Reading a nanobody interface through its substitutions

The starting design is a nanobody of 116 residues, modelled against an archaeal SWIM-type domain-containing protein, possibly just one domain of it. All structures here are computed, and each substitution's effect is judged from the predicted interface rather than measured.

Target sequence: MPSKIVPRLKRARRINDEEISIQKLGENRIEAIIGDYHLVIDLENRIILHDCADWSRCIPQKRFCKHLGKLFLTLPKEKSIEILRKIFSEKPYWEFRPYAGF

Starting nanobody: QVQLQESGGGLVQAGGSLRLSCVASGRTENIDLMVWFRQAPGKERKFVAAIFFGFPFYAESVKGRFTISRDNAKNTVHLQMNSLKPEDTAVYYCHSRDGRTREFYWGKGTQVTVSS

Predicted complex (target, then binder):
């Protein structure tokens, strides 16, 4: 089920659990660090922020890089399913952007 | 250290155009993100456009009207703003990241005022 929705799932599973740290797990905002990279999901404004190099190619296609895959593998399962459903059901209204320090 | 200097702001009538420039100086060789933000009085700073690993990205409110470009030979990023509206009135800030150190830098801002 999630593998078709979460591209790069195979690559995401190769990322060590020690590399990802959930910084905030709130109702409307999730913040994480994976390696040296930042990930933000802003559910209120429907924005995903990230700063790995592959993200620059993901943004125009609104596709996930492996780091987003790892985030959803790390969050509680029911939370991940909830967020993924919101993103895919409302995909035209979501914006993918570079993380710029906030 | 990186220093950012914006220029090109001014007063323009609605429907007009302005071209902003941001010149980066100092250790610029690892800059992988150049962003324009804007801030209207009493409002939060908002994303406008970015060049990220060489690719341009735009806020929905400016797509089709604004164009971001980079002149690598001059370490300069431009924001061509066409079909300007009064709601584009703001201080426009240049913002960048050194990809090696992960440090962020801000310019001083340049005022854009669009009269109706």
């Amino acid at each position: 089920m999630p593998s078709k929705i979460v591209p790069r799932l195979k690559r995401a599973r190769r990322i060590n659990d020690e590399e990802i740290s959930i910084q905030k797990l709130g109702e409307n905002r999730i913040e994480a660090i994976i390696g040296d990279y930042h990930l933000v999901i802003d559910l209120e404004n429907r924005i995903i922020l990230h700063d790995c190099a592959d993200w620059s190619r993901c943004i125009p296609q609104k596709r996930f890089c492996k780091h987003l895959g790892k985030l959803f593998l790390t969050l509680p399962k029911e939370k991940s399913i909830e967020i993924l459903r919101k993103i895919f059901s409302e995909k035209p209204y979501w914006e993918f952007r570079p993380y710029a320090g906030f | 250290q990186v220093q950012l200097q914006e220029s090109g702001g001014g007063l323009v009538q609605a429907g007009g155009s302005l071209r902003l420039s941001c010149v980066a100086s100092g250790r610029t060789e690892n800059i992988d993100l150049m962003v324009w933000f804007r801030q209207a009085p009493g409002k939060e700073r908002k994303f406008v456009a970015a060049i990220f690993f060489g690719f341009p990205f735009y806020a929905e409110s400016v797509k089709g009207r604004f164009t971001i470009s980079r002149d690598n030979a001059k370490n300069t990023v431009h924001l061509q703003m066409n079909s300007l509206k009064p709601e584009d009135t703001a201080v426009y800030y240049c913002h960048s990241r050194d990809g090696r150190t992960r440090e962020f830098y801000w310019g001083k801002g340049t005022q854009v005022t669009v009269s109706s």

Residues are numbered sequentially along each chain, not by an antibody scheme. The binder's L33 in CDR1, framework residues F37, F47 and W106, and CDR3 residues H95 and F104 gather around the target's C-terminal stretch, R97 to F102. From CDR2, the binder's F52, F53 and F57 rest against the target helix carrying A53, W55, S56 and I59. In CDR3, R97 and R102 form salt bridges with the target's D51. Each new design is compared with its parent, the best design so far.

After H to R at position 95 in CDR3, is the binder predicted to hold the target more or less avidly? More avidly, and this design becomes the parent. Arginine keeps histidine's hydrogen bond to the backbone of target A100 but gives up its packing there. Meanwhile, binder V35 meets A100 and binder F57 reaches target P98. The flexible arginine may preserve the bond while letting its neighbours settle closer.

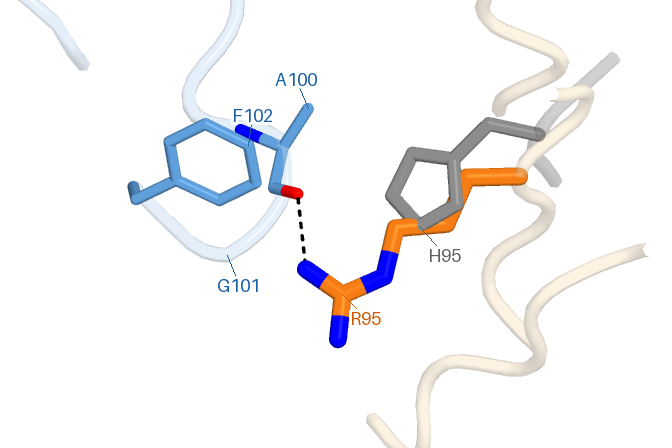
H to R at binder position 95 beside target A100, G101 and F102, with the old side chain gray, the new one orange and target residues blue. Here and below, any dashes link polar atoms that lie close in one sampled model; a bond that most other predictions lack is treated as absent in the text.

Would you keep or drop F to R at position 55 in CDR2? Keep it, since predicted binding improves, making this the new parent. Phenylalanine only grazes the target's S56, whereas arginine packs against it. A flexible, polar side chain plausibly suits this small hydroxyl-bearing residue better than a rigid ring does.

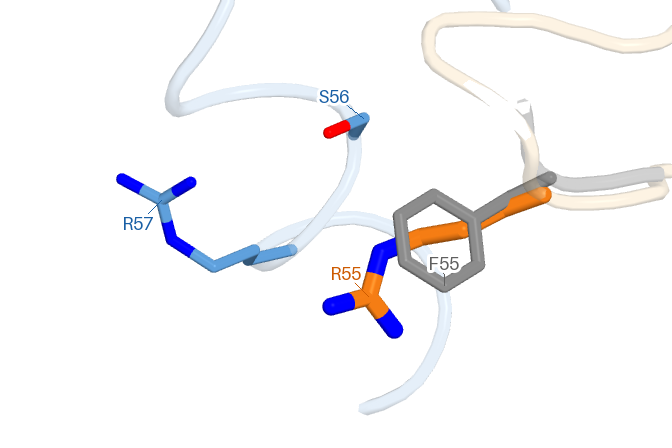
F to R at binder position 55, with target S56 and R57.

Does F to V at position 104 in CDR3 give better predicted affinity than the parent has? No, poorer affinity. Phenylalanine lies along the target's Y99, A100 and G101, but valine makes no lasting contact. Although binder R95 now packs on A100, that apparently cannot make up for a side chain too short to reach the tail.

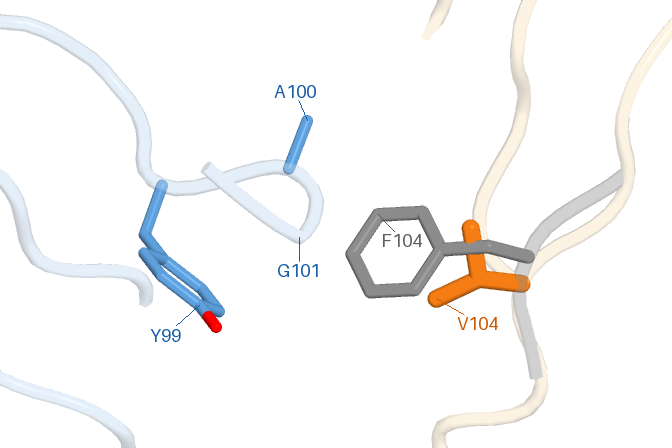
F to V at binder position 104, with target Y99, A100 and G101.

Is R to Y at position 97 together with R to G at position 102, both in CDR3, a gain, a loss or neutral? A large loss in predicted binding. Both arginines form salt bridges with target D51. R97 also hydrogen-bonds to its backbone, while R102 bonds to the backbone of target D36 and lies against D36 and Y37. Tyrosine merely brushes target D36, H38 and D51, and glycine holds nothing steadily. Leaving this acidic patch without its positive partners probably explains the loss, though the blame cannot be divided.

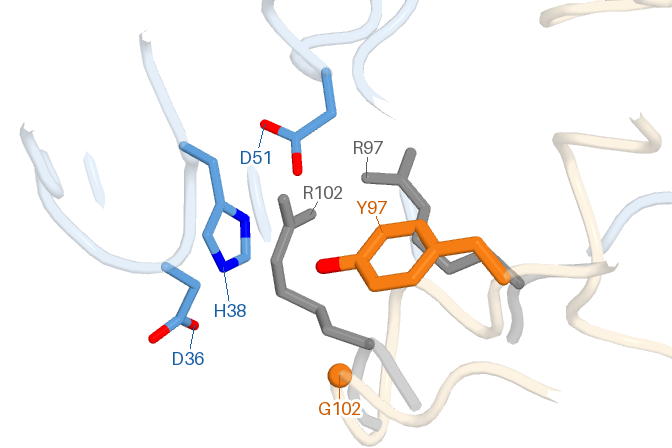
R to Y at binder position 97 and R to G at 102, with the old binder laid onto the new pose beside target D36, H38 and D51.

With F to R at position 104, does the binder hold on more or less avidly? Less avidly, the prediction suggests. Arginine covers target Y99, A100 and G101 as phenylalanine does, and even adds a salt bridge to D51, so the contacts alone do not explain the result. Perhaps this spot prefers a nonpolar group, or D51 already has enough positive neighbours.

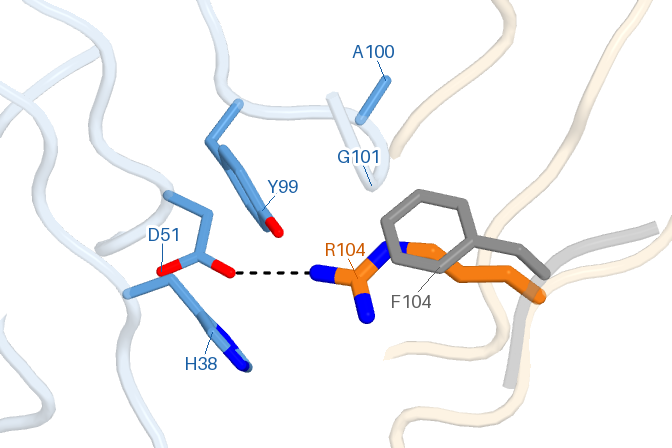
F to R at binder position 104, with target H38, D51, Y99, A100 and G101.

Should R to K at position 102 be kept or dropped? Either would do, as predicted binding hardly shifts, and the parent stays. Lysine still packs on target D36 but lacks arginine's backbone hydrogen bond there, its packing on Y37 and its salt bridge to D51. Those interactions seem dispensable, perhaps because binder R97 still pairs with D51.

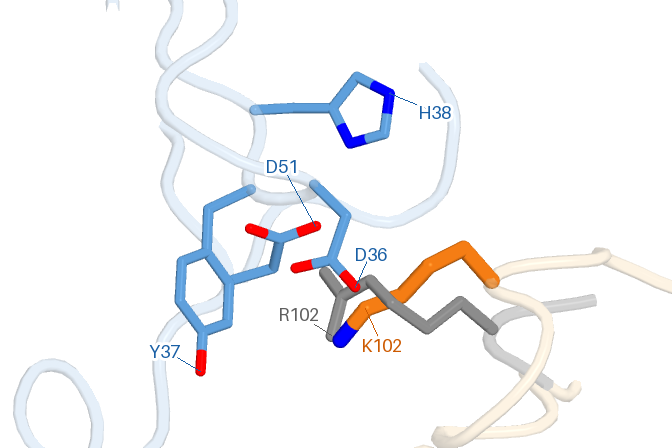
R to K at binder position 102, with target D36, Y37, H38 and D51.

Does F to M at position 57 in CDR2 improve predicted affinity? No, it is about equal, and the parent keeps F57. Methionine retains the packing on target S56 and I59 and trades P60 for P98. Elsewhere, binder R95 replaces V35 in packing on target A100, and binder R102 stops packing on D36. This largely nonpolar surface seems not to require an aromatic ring.

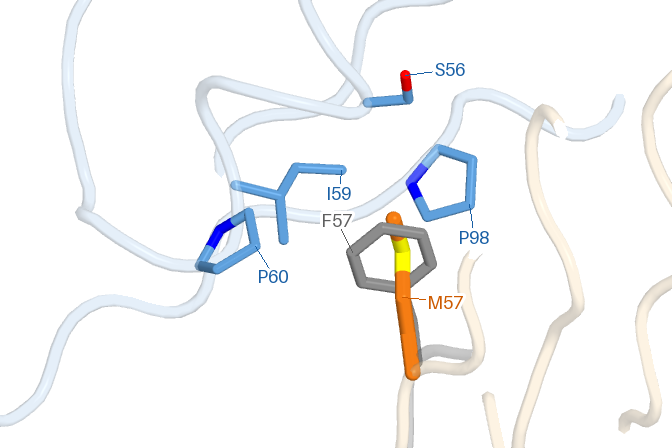
F to M at binder position 57, with target S56, I59, P60 and P98.

Would you call A to K at position 59 in CDR2 a gain, a loss or neutral? Neutral for predicted binding, and it is not carried forward. Alanine only skims the target's E95, and lysine skims both E95 and target R97. No salt bridge forms, a reminder that opposite charges can be neighbours without pairing.

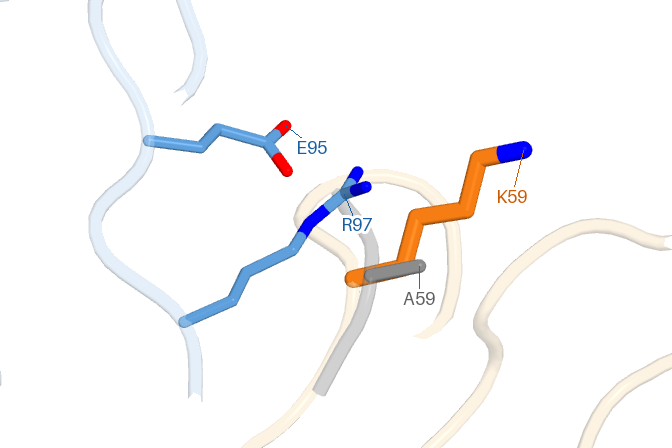
A to K at binder position 59, with target E95 and R97.

After R to W at position 55, is binding more or less avid? It is predicted to be less avid. Arginine's packing on target S56 disappears, and tryptophan finds no stable partner. Both aromatic residues tried here fare worse than arginine, which suggests that flexibility or polarity counts for more than bulk.

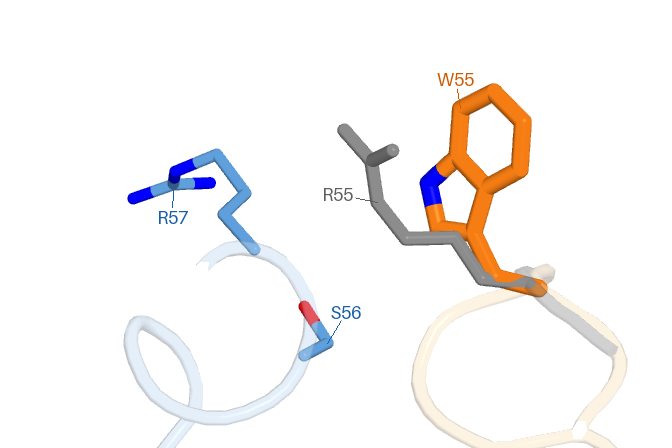
R to W at binder position 55, with target S56 and R57.

Would you keep or drop L to I at position 33 in CDR1? Either way, modelled binding stays about the same, so leucine remains. In this parent, leucine packs on target A100, while isoleucine packs on P98 instead. The two are equally large and nonpolar, and seem to exchange one small hydrophobic contact for another.

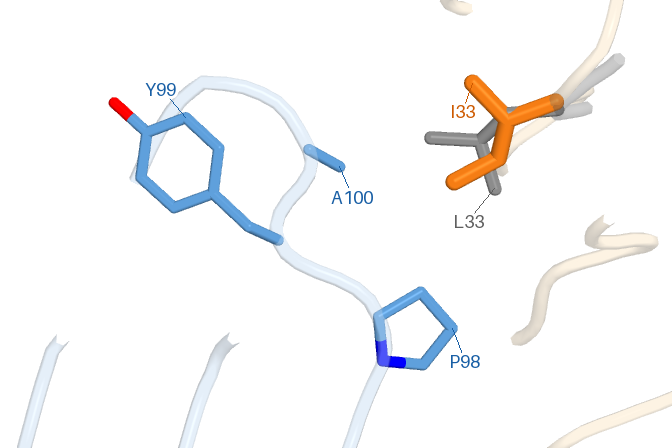
L to I at binder position 33, with target P98, Y99 and A100.

Does F to N at position 53 in CDR2 beat the parent's affinity? No, predicted affinity is poorer. The ring packs on target A53, whereas asparagine sits only loosely near target C52, A53 and S56. Binder F52 also loses target I59, and binder R97 loses its hydrogen bond to the D51 backbone. The ring may therefore help seat the surrounding interface.

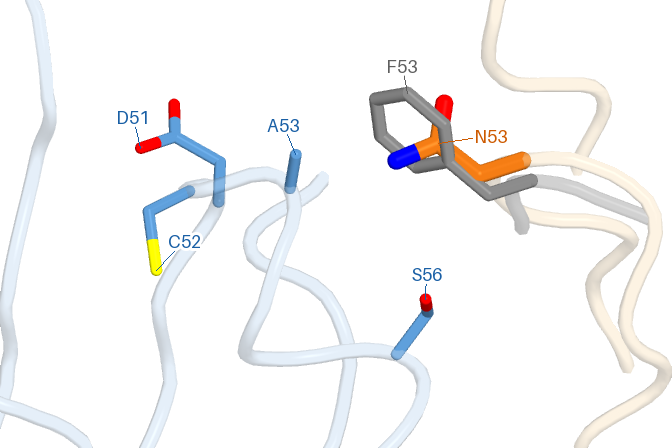
F to N at binder position 53, with target D51, C52, A53 and S56.

Is F to I at position 57 combined with F to M at position 104 a gain, a loss or neutral? A predicted gain, and both substitutions pass into the new parent. Isoleucine keeps target I59 and exchanges S56 and P60 for P98, which binder F47 now reaches too. Methionine preserves phenylalanine's packing on target Y99, A100 and G101, being longer than valine and, unlike arginine, uncharged. Closer packing around P98 may help, but neither substitution is tested alone, so neither can take the credit.

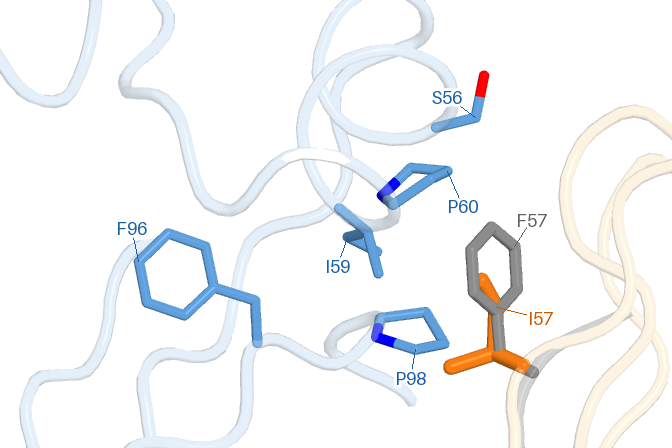
F to I at binder position 57, with target S56, I59, P60, F96 and P98.

Following L to V at position 33, does the binder grip more or less avidly? Less avidly, by prediction. Leucine now touches both P98 and A100 of the target, and valine holds neither, although binder F53 picks up target C52. Since isoleucine is tolerated, valine's problem is probably its smaller size rather than its branching.

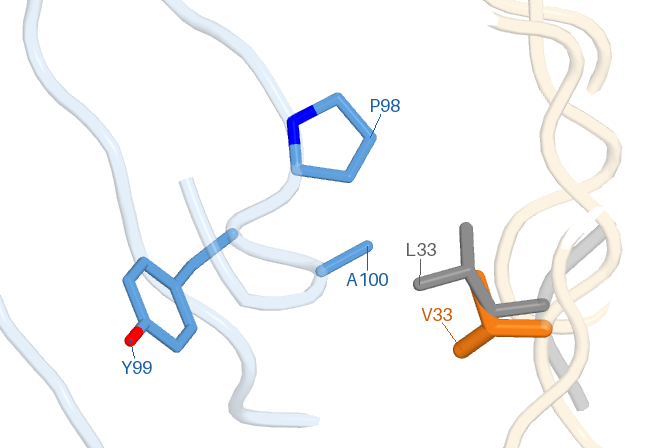
L to V at binder position 33, with target P98, Y99 and A100.

In this newer parent, would you keep or drop R to K at position 102? Either way, predicted binding again holds level, and arginine stays. Lysine packs on both D36 and Y37 of the target, while giving up the hydrogen bond to the D36 backbone and the salt bridge to D51. The same result in a different parent strengthens the inference that those bonds are optional.

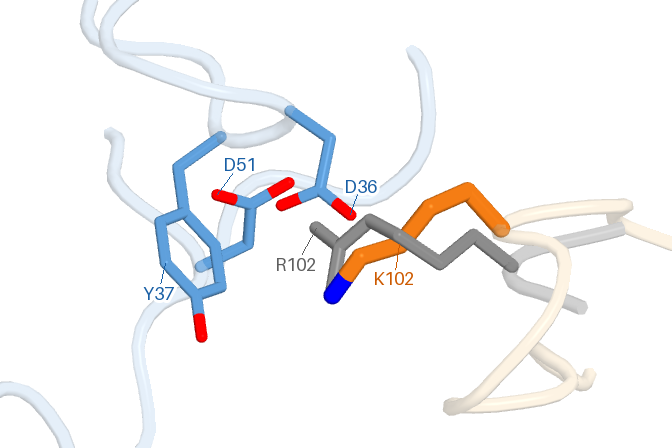
R to K at binder position 102, with target D36, Y37 and D51.

Does F to L at position 52 in CDR2, along with R to P at position 97, give better affinity? No, predicted affinity is far poorer. Phenylalanine spans target D51, W55, S56, I59 and P98, while leucine keeps only W55 and S56. Proline makes no steady contact and can replace neither arginine's salt bridge nor its hydrogen bond with D51. Binder F53 shifts from target S56 to C52, and binder L33 and R45 lose target A100 and F102, respectively. Either substitution, or both, could be responsible.

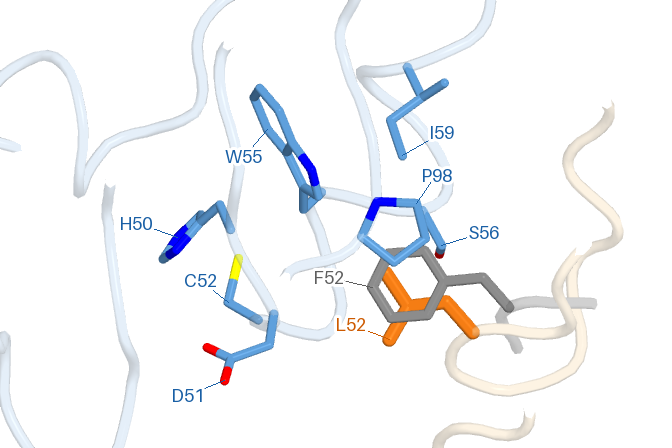
F to L at binder position 52, with target H50, D51, C52, W55, S56, I59 and P98.

How would you class L to N at position 33: gain, loss or neutral? A large predicted loss. Asparagine abandons leucine's packing on target P98 and A100. Binder E60 and R97 lose backbone hydrogen bonds with target E95 and D51, respectively, and binder M104 leaves target Y99, though binder F53 gains target C52. A polar amide probably suits this nonpolar spot poorly enough to unsettle the wider interface.

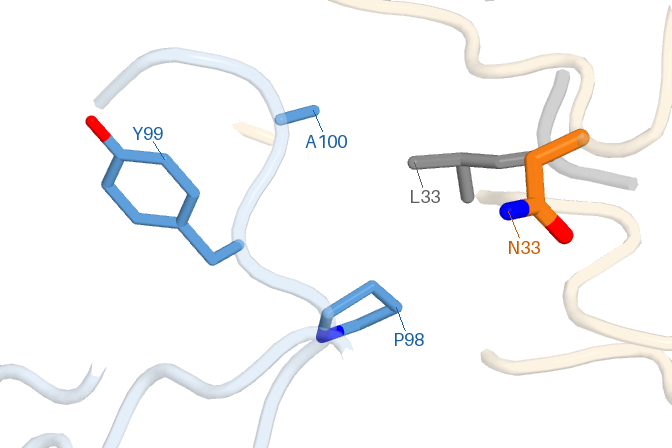
L to N at binder position 33, with target P98, Y99 and A100.

After F to Y at position 53, is binding more or less avid? Apparently neither, as the prediction is about unchanged, and the parent stands. Tyrosine packs on target A53 and S56 just as phenylalanine does, though binder V35 slips off target A100. Set beside asparagine, this suggests that the ring matters and an added hydroxyl makes little difference.

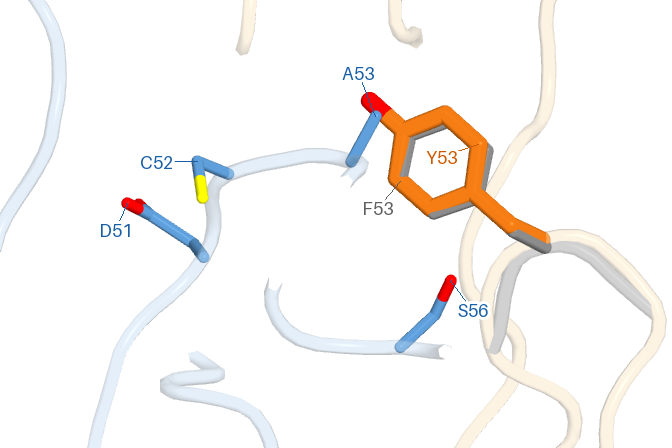
F to Y at binder position 53, with target D51, C52, A53 and S56.

The best design overall carries H to R at position 95, F to R at position 55, F to I at position 57 and F to M at position 104. Its predicted binding is far better than the starting design's, and its interface is modelled with confidence.

Final nanobody: QVQLQESGGGLVQAGGSLRLSCVASGRTENIDLMVWFRQAPGKERKFVAAIFFGRPIYAESVKGRFTISRDNAKNTVHLQMNSLKPEDTAVYYCRSRDGRTREMYWGKGTQVTVSS

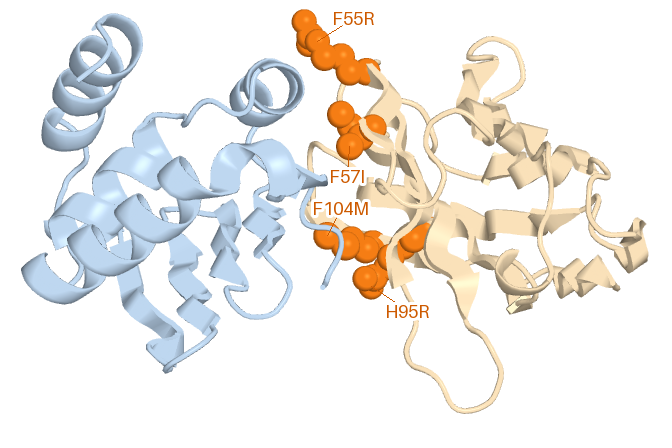
The final complex, with the target pale blue, the binder pale orange and the side chains that differ from the start shown as orange spheres.

Along the target's tail, P98 to F102, the predictions favor nonpolar side chains with enough reach. That means leucine or isoleucine at binder position 33, rather than valine or especially asparagine, and methionine or phenylalanine at 104, rather than valine or arginine. Binder R95 is favored over histidine as a partner for the target's A100 backbone. Binder V35, F37, R45, F47 and W106 also pack along this end of the target, but are never varied.

Against the target's helix, the predictions favor an aromatic ring at binder position 53 and a hydrophobic residue at 57, with isoleucine there in the best design. At 55 they prefer arginine to aromatic residues. In the final model it hydrogen-bonds to target S56, despite lying near the like charge of target R57.

At the target's acidic D36 and D51, the predictions favor retaining binder R97, while position 102 accepts arginine or lysine. Both designs that replace R97 fare far worse, though each carries another substitution, so the case for it, like that for the broadly packed binder F52, remains indirect. Extra positive charge is not enough in itself: lysine at binder position 59 brings no predicted benefit, and arginine at 104 does worse even with a new salt bridge.